Client: The target is the type II toxin-antitoxin system MqsA family antitoxin, from bacteria.

Target sequence: MTCGICGETTTDGHVTVTLERGRTVAVFRGVPAQVCPQCGEEWVDGEDAKRLDAALAKLVEAGVQVDVRDYAAAA

Starting antibody Fv, numbered sequentially along its heavy (H:) and light (L:) chains: VH: EVQLVESGGGLVKPGGSLKLSCAASGFTFSDSAMSWVRQSPEKRLEWVATITSKKGLTYYPDSVKGRFTISRDNAKNTLYLQMSSLRSDDTAIYYCTRLFTQLRYFEYWGQGTILTVSS VL: DIVVTQSPKFMSTSAGDRVSITCKARQDVEDDLNWYQQKPGQSPKLLIYRASNRHTGVPDRFTGSGSGTDFTLTISSVQSEDVADYFCQQLYAPPATFGAGTKLELK

Folding the sequences together gives this model.
């Protein structure tokens, strides 16, 4: 895919995504991502982004302050 | 809780220079790619600069390349836009934004600072 | 540059009506199409990202759909607080580009 910042072709990788909302911090390890070799920015696919956002919303609703987990692509 | 506050706008004659600042709080500034987006009097939005978080690399569209320089001071949580060789079509509201690259959107926007370029 | 074209430019409607705004990209942008709302006197705010995902806090009446080149923002029952300009934006490839906007007013 094409990097949205610099236009270079990205490569497959896995990254750690840390999301914050209010007092909640959620860390997801091993998220599939496209990594730009030129600028180093990381790009998560739309379906994975949706899963991450949904997981964060549940943690916020439950009052969780910190959660660290391995990402499961097929929830 | 998140705040982006732009400053430094004003009235400048064509050919002039001006430096904008954006003070950030409420999120980890040093981990964030940051951008400037401007809005013309006709309300058209145009991206004008991005600085990456990882390598501090800078990118511009052709319309401002060579005239604008984005920079950041992570110790002060401040983003800058140095503008030179200003033209009347640079007249706009300039917004400081956080580009959330992993999820691919402009997440936080300031209230903007107004640049008017007029004789 | 990937041009994105919005229609209509202007829309006048009644409260409770269902309205749709379209955004057409000149080339395939996959799902990399976002929607922003700008209320009078305010800065833009994210509504929809990646074609169809509502940002946190966005009411259910806002729905994004489409992929590739054709995208739609639908407001199922317009409220008075929805009076705003609406912009689509692609981030598939640099430079990031925005549609020209759609102004929504109430009759």
């Amino acid at each position: 895919m094409t990097c949205g910042i610099c236009g270079e072709t990205t490569t497959d990788g896995h990254v750690t995504v840390t999301l914050e909302r209010g007092r909640t911090v959620a860390v997801f390890r091993g998220v599939p991502a496209q990594v730009c070799p030129q600028c180093g920015e990381e790009w998560v696919d739309g379906e994975d982004a949706k899963r991450l956002d949904a997981a964060l919303a549940k943690l916020v609703e439950a009052g969780v302050q910190v959660d660290v987990r391995d990402y499961a692509a097929a929830a | 809780e998140v705040q982006l506050v732009e400053s430094g706008g004003g009235l400048v004659k064509p050919g002039g220079s001006l430096k904008l600042s954006c003070a950030a709080s409420g999120f980890t500034f040093s981990d964030s790619a940051m951008s400037w987006v401007r809005q013309s009097p006709e309300k058209r939005l145009e991206w004008v600069a991005t600085i990456t978080s990882k390598k501090g690399l800078t990118y511009y569209p052709d319309s401002v390349k060579g005239r604008f320089t984005i920079s950041r001071d992570n110790a002060k949580n401040t983003l800058y836009l140095q503008m030179s060789s200003l033209r009347s079509d640079d007249t706009a509201i300039y917004y400081c934004t956080r580009l959330f690259t992993q999820l691919r959107y402009f997440e936080y926007w300031g209230q903007g600072t107004i640049l008017t370029v007029s004789s | 540059d990937i041009v994105v074209t919005q229609s209509p430019k202007f829309m006048s409607t009644s409260a409770g009506d269902r309205v749709s705004i379209t955004c057409k990209a000149r080339q395939d942008v996959e799902d990399d199409l976002n929607w922003y709302q700008q209320k009078p006197g305010q800065s833009p705010k994210l509504l929809i990202y990646r074609a169809s995902n509502r940002h946190t806090g966005v009411p259910d009446r806002f729905t994004g759909s489409g992929s590739g080149t054709d995208f739609t923002l639908t407001i199922s029952s317009v409220q008075s607080e929805d009076v705003a300009d609406y912009f689509c934006q692609q981030l598939y490839a640099p430079p990031a580009t925005f549609g020209a906007g759609t102004k929504l007013e109430l009759k």

Consultant: All structures and binding outcomes here are computed predictions, not laboratory measurements.

Client: What does L to P at position H:57 do?

Consultant: H:L57, in CDR-H2, rests against target C39. With proline, predicted binding is essentially unchanged, so the starting sequence remains the working design. The ring still meets C39, though H:K55 loses a hydrogen bond to the backbone of target Q38. A compact nonpolar residue seems sufficient here.

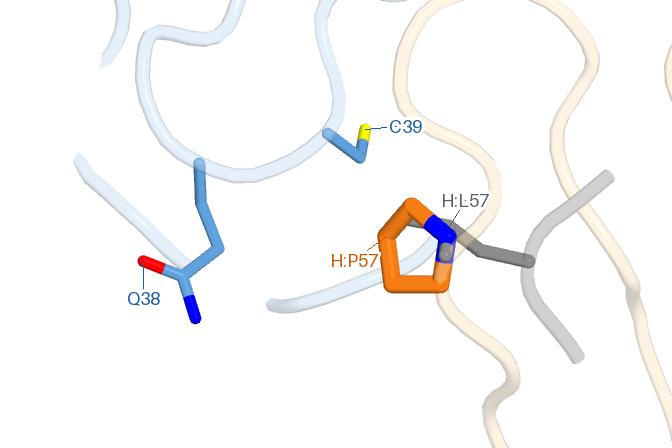
L to P at position H:57 beside target Q38 and C39, with the old side chain gray, the new one orange and target residues blue. These views use one predicted model apiece and draw its polar contacts as dashes; a bond that most other predictions lack is treated as absent in the text.

Client: What about Y to H at position L:49, together with H to F at position L:55?

Consultant: Framework residue L:Y49 only grazes target A49 and D53, and L:H55 in CDR-L2 has no consistent contact. This mutant scores above the start and becomes the working design. L:H49 hydrogen-bonds to target D53, L:F55 makes no lasting contact, and L:L91 now meets target W43. Histidine plausibly suits the acidic side chain on that helix, but neither mutation can be credited alone.

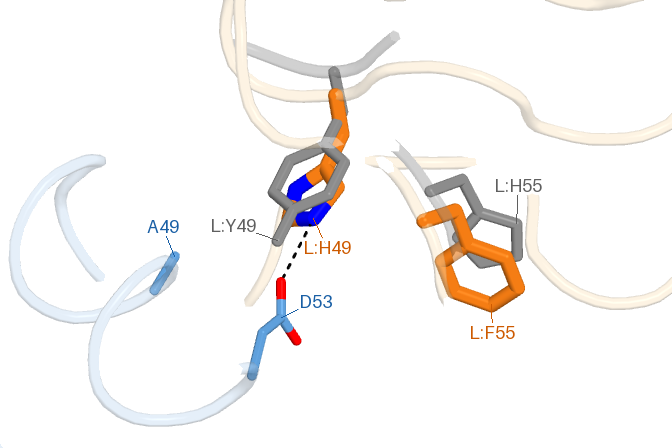
Y to H at position L:49 and H to F at position L:55, with target A49 and D53.

Client: And Y to L at position H:59 with R to V at position H:104?

Consultant: H:Y59 in CDR-H2 covers target I5, C6 and C39, while H:R104 in CDR-H3 lies against target W43. Predicted binding is reduced, and both mutations are dropped. Leucine keeps I5 and C6 but misses C39; valine still touches W43. Shorter side chains may cover these surfaces less fully, though either could be responsible.

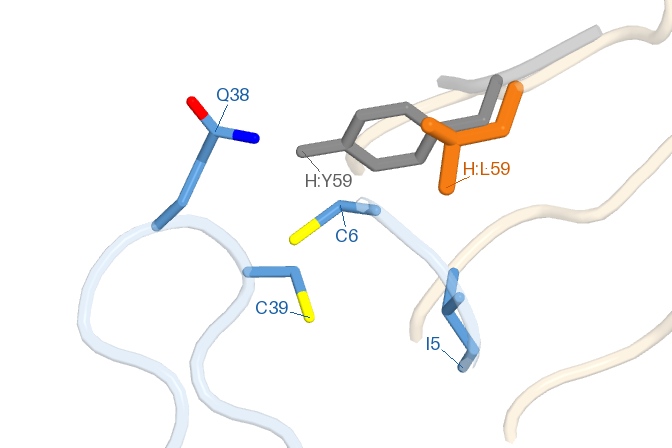
Y to L at position H:59, with target I5, C6, Q38 and C39.

Client: How does S to D at position L:52 fare?

Consultant: L:S52, in CDR-L2, has no regular partner on the target. The mutant scores level with the working design and is not kept. Aspartate does form a salt bridge with target K50, but a probably exposed charge pair may barely repay the cost of displacing water.

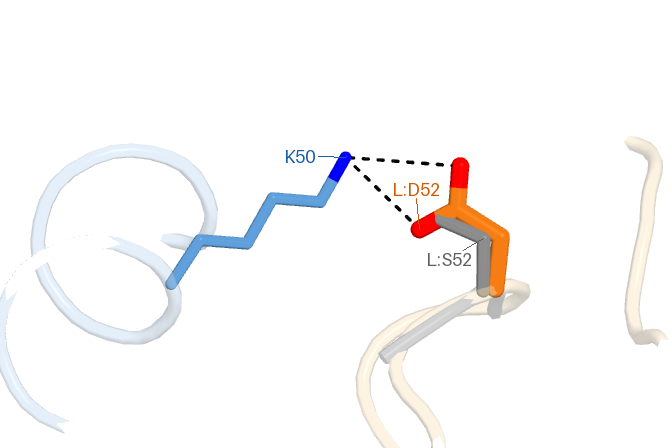
S to D at position L:52, with target K50.

Client: What happens with F to G at position H:100?

Consultant: H:F100, in CDR-H3, leans on target L19. Predicted binding is sharply reduced. Glycine holds no contact, and neighboring H:T101 loses its hold on target E41 and W43, including the hydrogen bond to E41. The ring probably both supplies a hydrophobic contact and steadies the loop, which glycine would make more flexible.

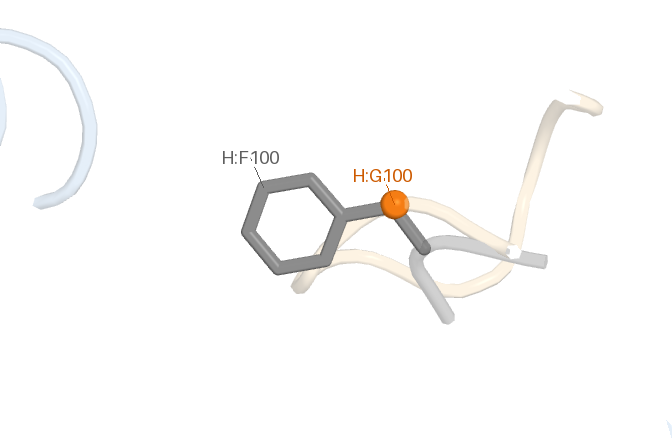
F to G at position H:100, with the old binder laid onto the new pose and no target residue near enough to draw.

Client: What of T to R at position H:101 plus A to I at position L:93?

Consultant: H:T101 hydrogen-bonds to target E41 and sits against it and W43; L:A93 in CDR-L3 brushes target T2 and G4. The pair scores far below the working design. The complex has no reliable predicted arrangement, so new contacts cannot be described. Both replacements are bulkier and might crowd the interface, but their effects cannot be separated.

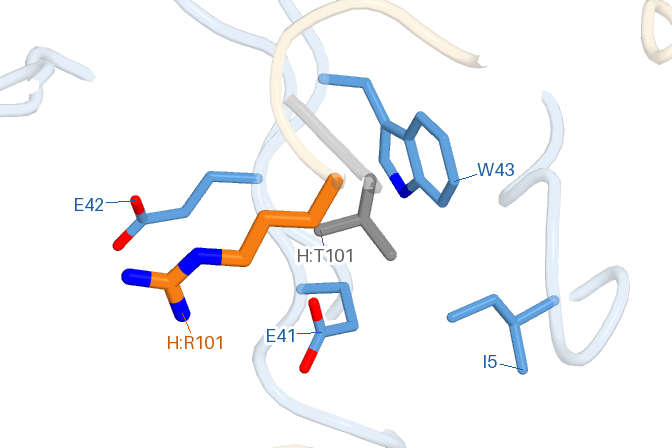
T to R at position H:101, with target I5, E41, E42 and W43.

Client: And T to Y at position H:101, on its own?

Consultant: This replaces the same threonine beside target E41 and W43, and predicted binding is reduced. Tyrosine touches E41, E42 and W43 but lacks the hydrogen bond to E41. Three more hydrogen bonds disappear: H:K55 and H:Q102 to the backbone of target P37 and T16 respectively, and L:H49 to target D53. Together with the arginine mutant, this suggests the site suits a small polar residue.

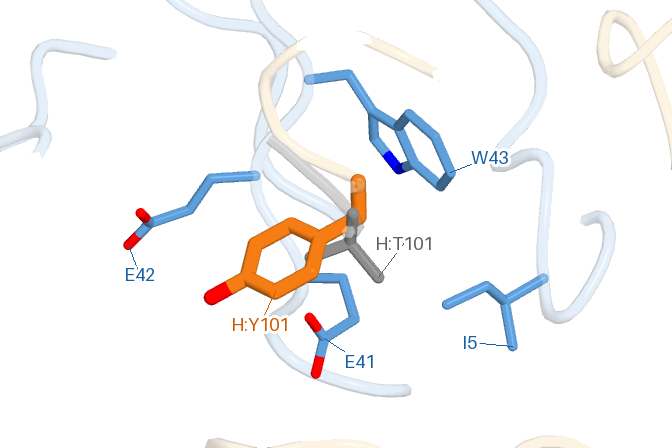
T to Y at position H:101, with target I5, E41, E42 and W43.

Client: What does A to K at position H:33 give?

Consultant: H:A33, in CDR-H1, just reaches target E41. The lysine mutant scores below the working design. It makes a salt bridge with E41, yet H:T50 and H:T52 lose contact with target I5, and H:T52 with E41 too. The long side chain apparently disturbs a close fit worth more than the new charge pair.

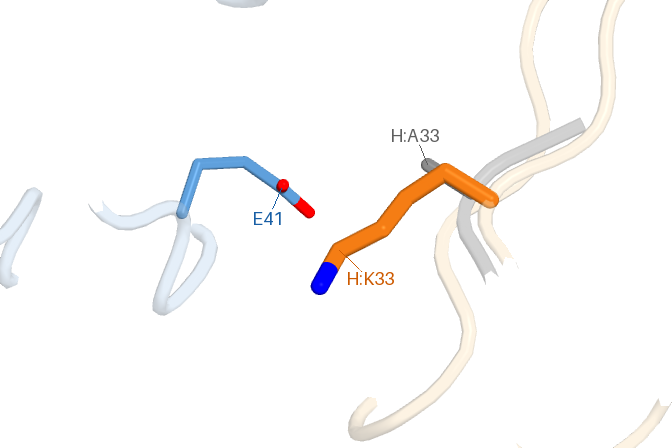
A to K at position H:33, with target E41.

Client: How about L to N at position L:91?

Consultant: L:L91, in CDR-L3, nestles against target W43. With asparagine, predicted binding is reduced. The new residue leaves W43 and only skims target G4. A short polar amide is probably a poor substitute for leucine against the broad indole ring.

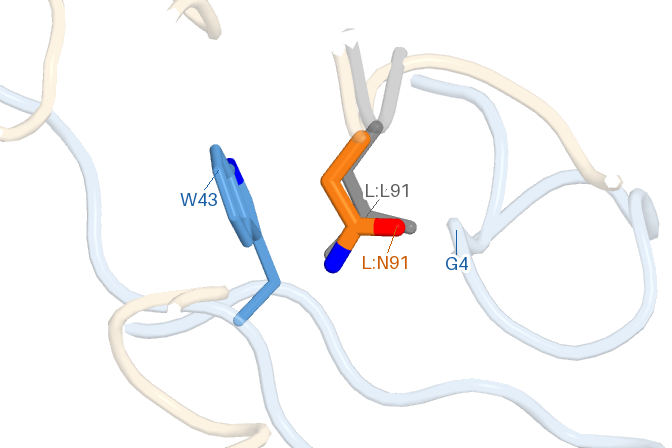
L to N at position L:91, with target G4 and W43.

Client: And T to S at position H:52?

Consultant: H:T52, in CDR-H2, contacts target I5, C39 and E41. Predicted binding holds about steady, and the working design keeps threonine. Serine retains only E41, and L:R50 loses target D45, while H:L57 gains target Q38 and L:N53 hydrogen-bonds to target D53. Those gains may offset losing the methyl group.

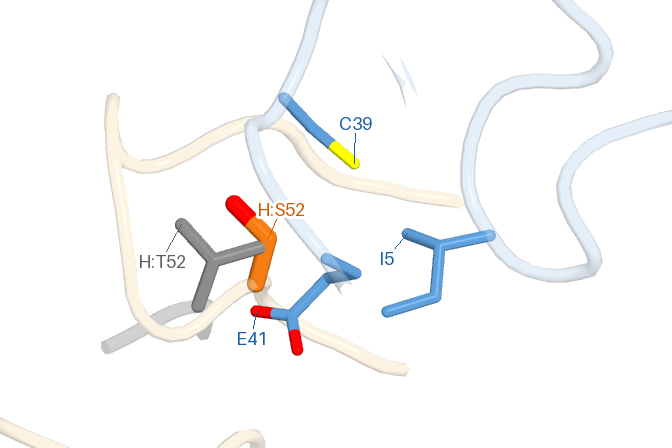
T to S at position H:52, with target I5, C39 and E41.

Client: What follows from L to K at position H:103?

Consultant: H:L103, in CDR-H3, sits against A49 on the target helix. This mutant falls far below the working design. Lysine meets target G46 instead, H:Q102 loses its hydrogen bond to the backbone of target T16, and L:L91 comes off W43. A charge probably fits badly in this nonpolar spot, with effects that spread to nearby contacts.

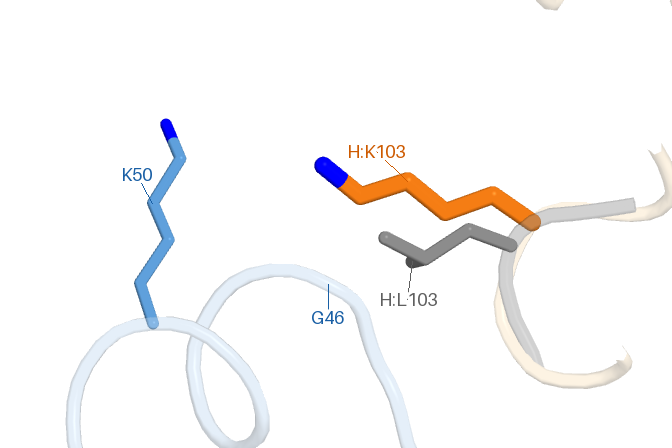
L to K at position H:103, with the old binder laid onto the new pose and target G46 and K50 drawn.

Client: What about T to D at position H:52 alongside R to K at position L:50?

Consultant: H:T52 touches target I5, C39 and E41. L:R50, in CDR-L2, hydrogen-bonds to the backbone of target V44 and lies along D45 and G46. Predicted binding is reduced. Aspartate loses I5 and puts a negative charge near E41, while lysine keeps only G46. Repulsion and the missing hydrogen bond are both plausible causes.

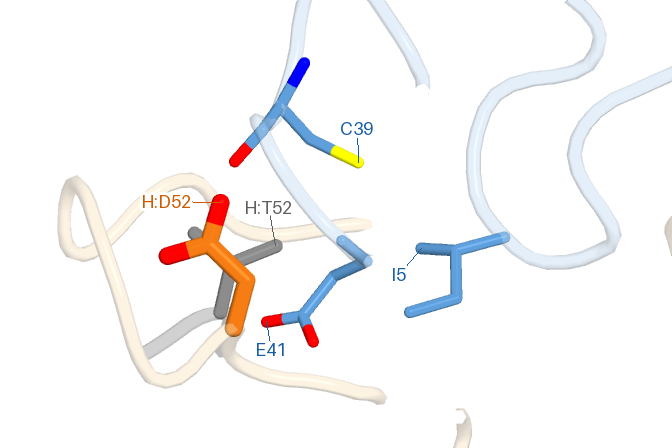
T to D at position H:52, with target I5, C39 and E41.

Client: How does A to P at position L:93 turn out?

Consultant: L:A93 makes only glancing contact with target T2 and G4. Predicted binding is improved, and this becomes the working design. Proline itself has no persistent contact, but L:Y92 now meets target M1 and T2, and H:T101 reaches target I5, while L:P94 gives up target C6 and G7. The benefit is probably indirect: proline restricts the backbone and may set CDR-L3 in a favorable shape.

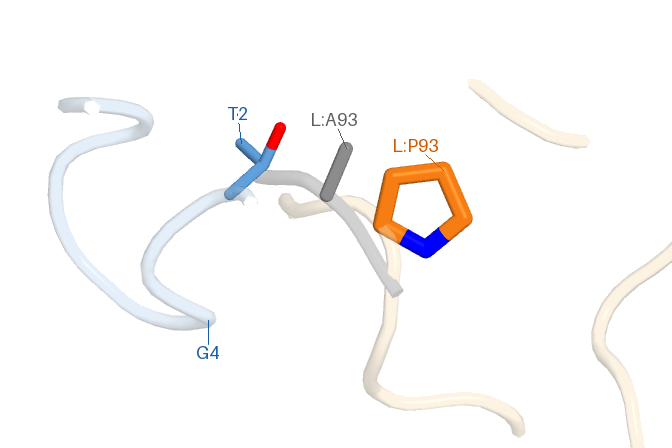
A to P at position L:93, with target T2 and G4.

Client: And Q to E at position H:102?

Consultant: H:Q102, in CDR-H3, contacts target V17 and E42. It hydrogen-bonds to E42 and the T16 backbone, and pairs its own backbone with those of E42 and V44. The mutant scores below the working design. Glutamate keeps V17 and the V44 pairing but loses the bonds to T16 and E42. Although similar in shape, it lacks the amide's hydrogen-bond donor and brings a like charge close to E42, which likely explains the drop.

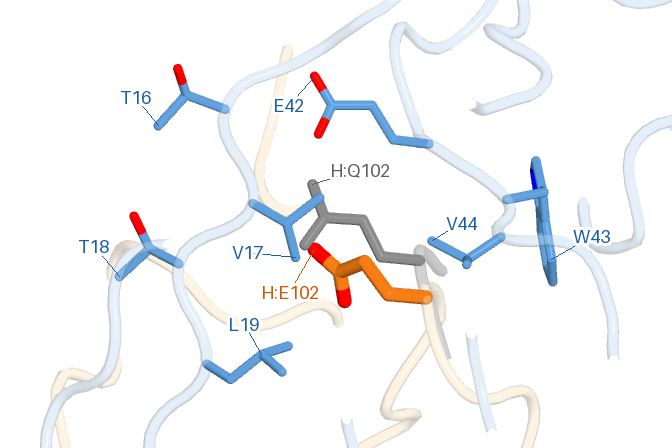
Q to E at position H:102, with target T16, V17, E42, W43 and V44 among the residues drawn.

Client: What do L to S at position H:57 and L to G at position L:91 do together?

Consultant: H:L57 now lies against target Q38 and C39, and L:L91 against W43. For this pair, predicted binding is reduced. Serine hardly reaches its partners, glycine has none, and H:S53 loses a hydrogen bond to target E41. Lost nonpolar surface is a likely cause, echoing asparagine at L:91, though each mutation's share is unknown.

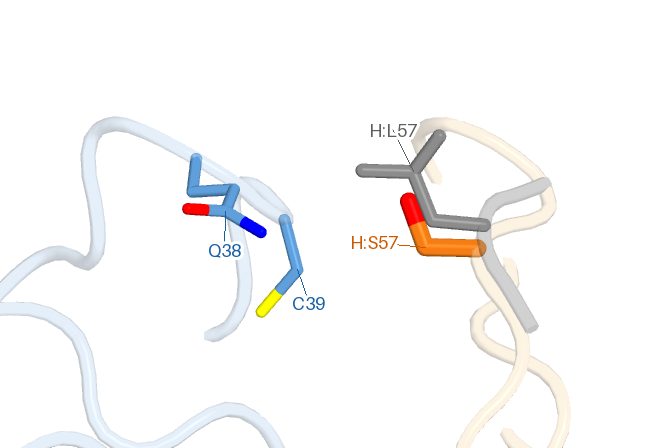
L to S at position H:57, with target Q38 and C39.

Client: What about L to I at position H:103?

Consultant: In the working design, H:L103 touches target V44 and A49. Isoleucine scores below it, keeping A49 but losing V44. It is similarly hydrophobic but branches nearer the backbone. Taken with the lysine result, this suggests the site depends on leucine's shape as well as its nonpolar character.

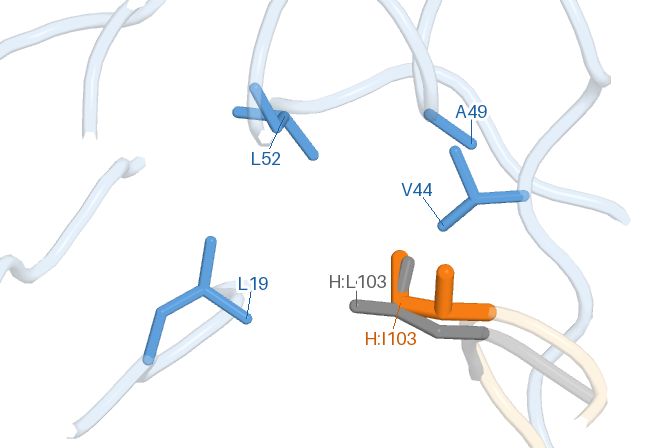
L to I at position H:103, with target L19, V44, A49 and L52.

Client: And Y to M at position L:92?

Consultant: L:Y92, in CDR-L3, contacts target M1 and T2 and hydrogen-bonds to the T2 backbone. With methionine, predicted binding is improved, and the mutation joins the working design. The hydrogen bond goes, but L:M92 touches target M1, C3, G4 and W43. Its flexible nonpolar chain probably fits between the N-terminal loop and the tryptophan better than a rigid ring does.

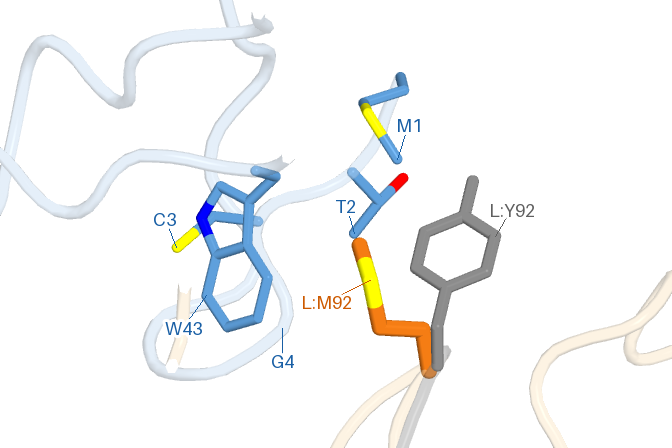
Y to M at position L:92, with target M1, T2, C3, G4 and W43.

Client: Which design comes out best overall?

Consultant: The one carrying Y to H at position L:49, H to F at position L:55, Y to M at position L:92 and A to P at position L:93, with the heavy chain unchanged. Its predicted binding is greatly improved over the start, with moderate confidence in the modelled interface.

Final sequence: VH: EVQLVESGGGLVKPGGSLKLSCAASGFTFSDSAMSWVRQSPEKRLEWVATITSKKGLTYYPDSVKGRFTISRDNAKNTLYLQMSSLRSDDTAIYYCTRLFTQLRYFEYWGQGTILTVSS VL: DIVVTQSPKFMSTSAGDRVSITCKARQDVEDDLNWYQQKPGQSPKLLIHRASNRFTGVPDRFTGSGSGTDFTLTISSVQSEDVADYFCQQLMPPPATFGAGTKLELK

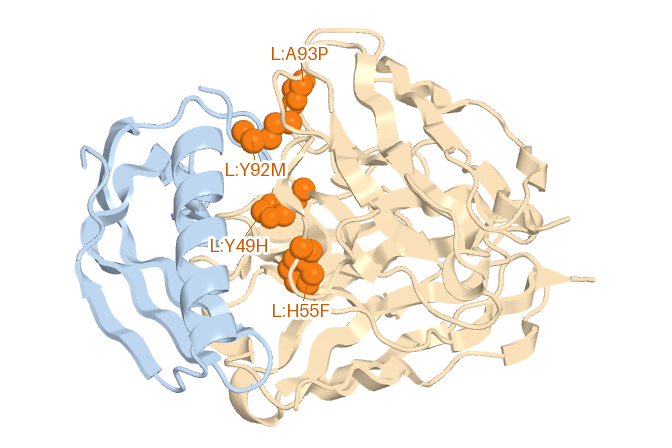
The whole final complex, with the target pale blue, the binder pale orange and side chains that differ from the start as orange spheres.

Client: So what does this target want from a binder?

Consultant: The predictions favor preserving CDR-H3 along target E41 to V44 and the nearby strand and helix. That means phenylalanine at H:100 against target L19, a small hydrogen-bonding threonine at H:101 for E41, a neutral amide at H:102 for T16 and E42, and leucine at H:103 by A49. CDR-H2 covers target I5 and C39 and hydrogen-bonds to E41, with a small neutral residue accepted at H:52 and leucine or proline at H:57.

On the light chain, they favor nonpolar side chains at L:91 and L:92 around target W43 and the N-terminal loop, supported by proline at L:93. Histidine at L:49, facing target D53, is favored in combination with phenylalanine at L:55, which meets target R21 in the final model. Arginine at L:50 supplies a backbone hydrogen bond to target V44.

They argue against bulk at H:33 or H:101, acidic residues beside target E41 and E42, a charge at H:103, and stripping the hydrophobic side chains from H:100 or L:91. A new salt bridge is not enough by itself: neither the added one to target K50 nor that to E41 improves predicted binding.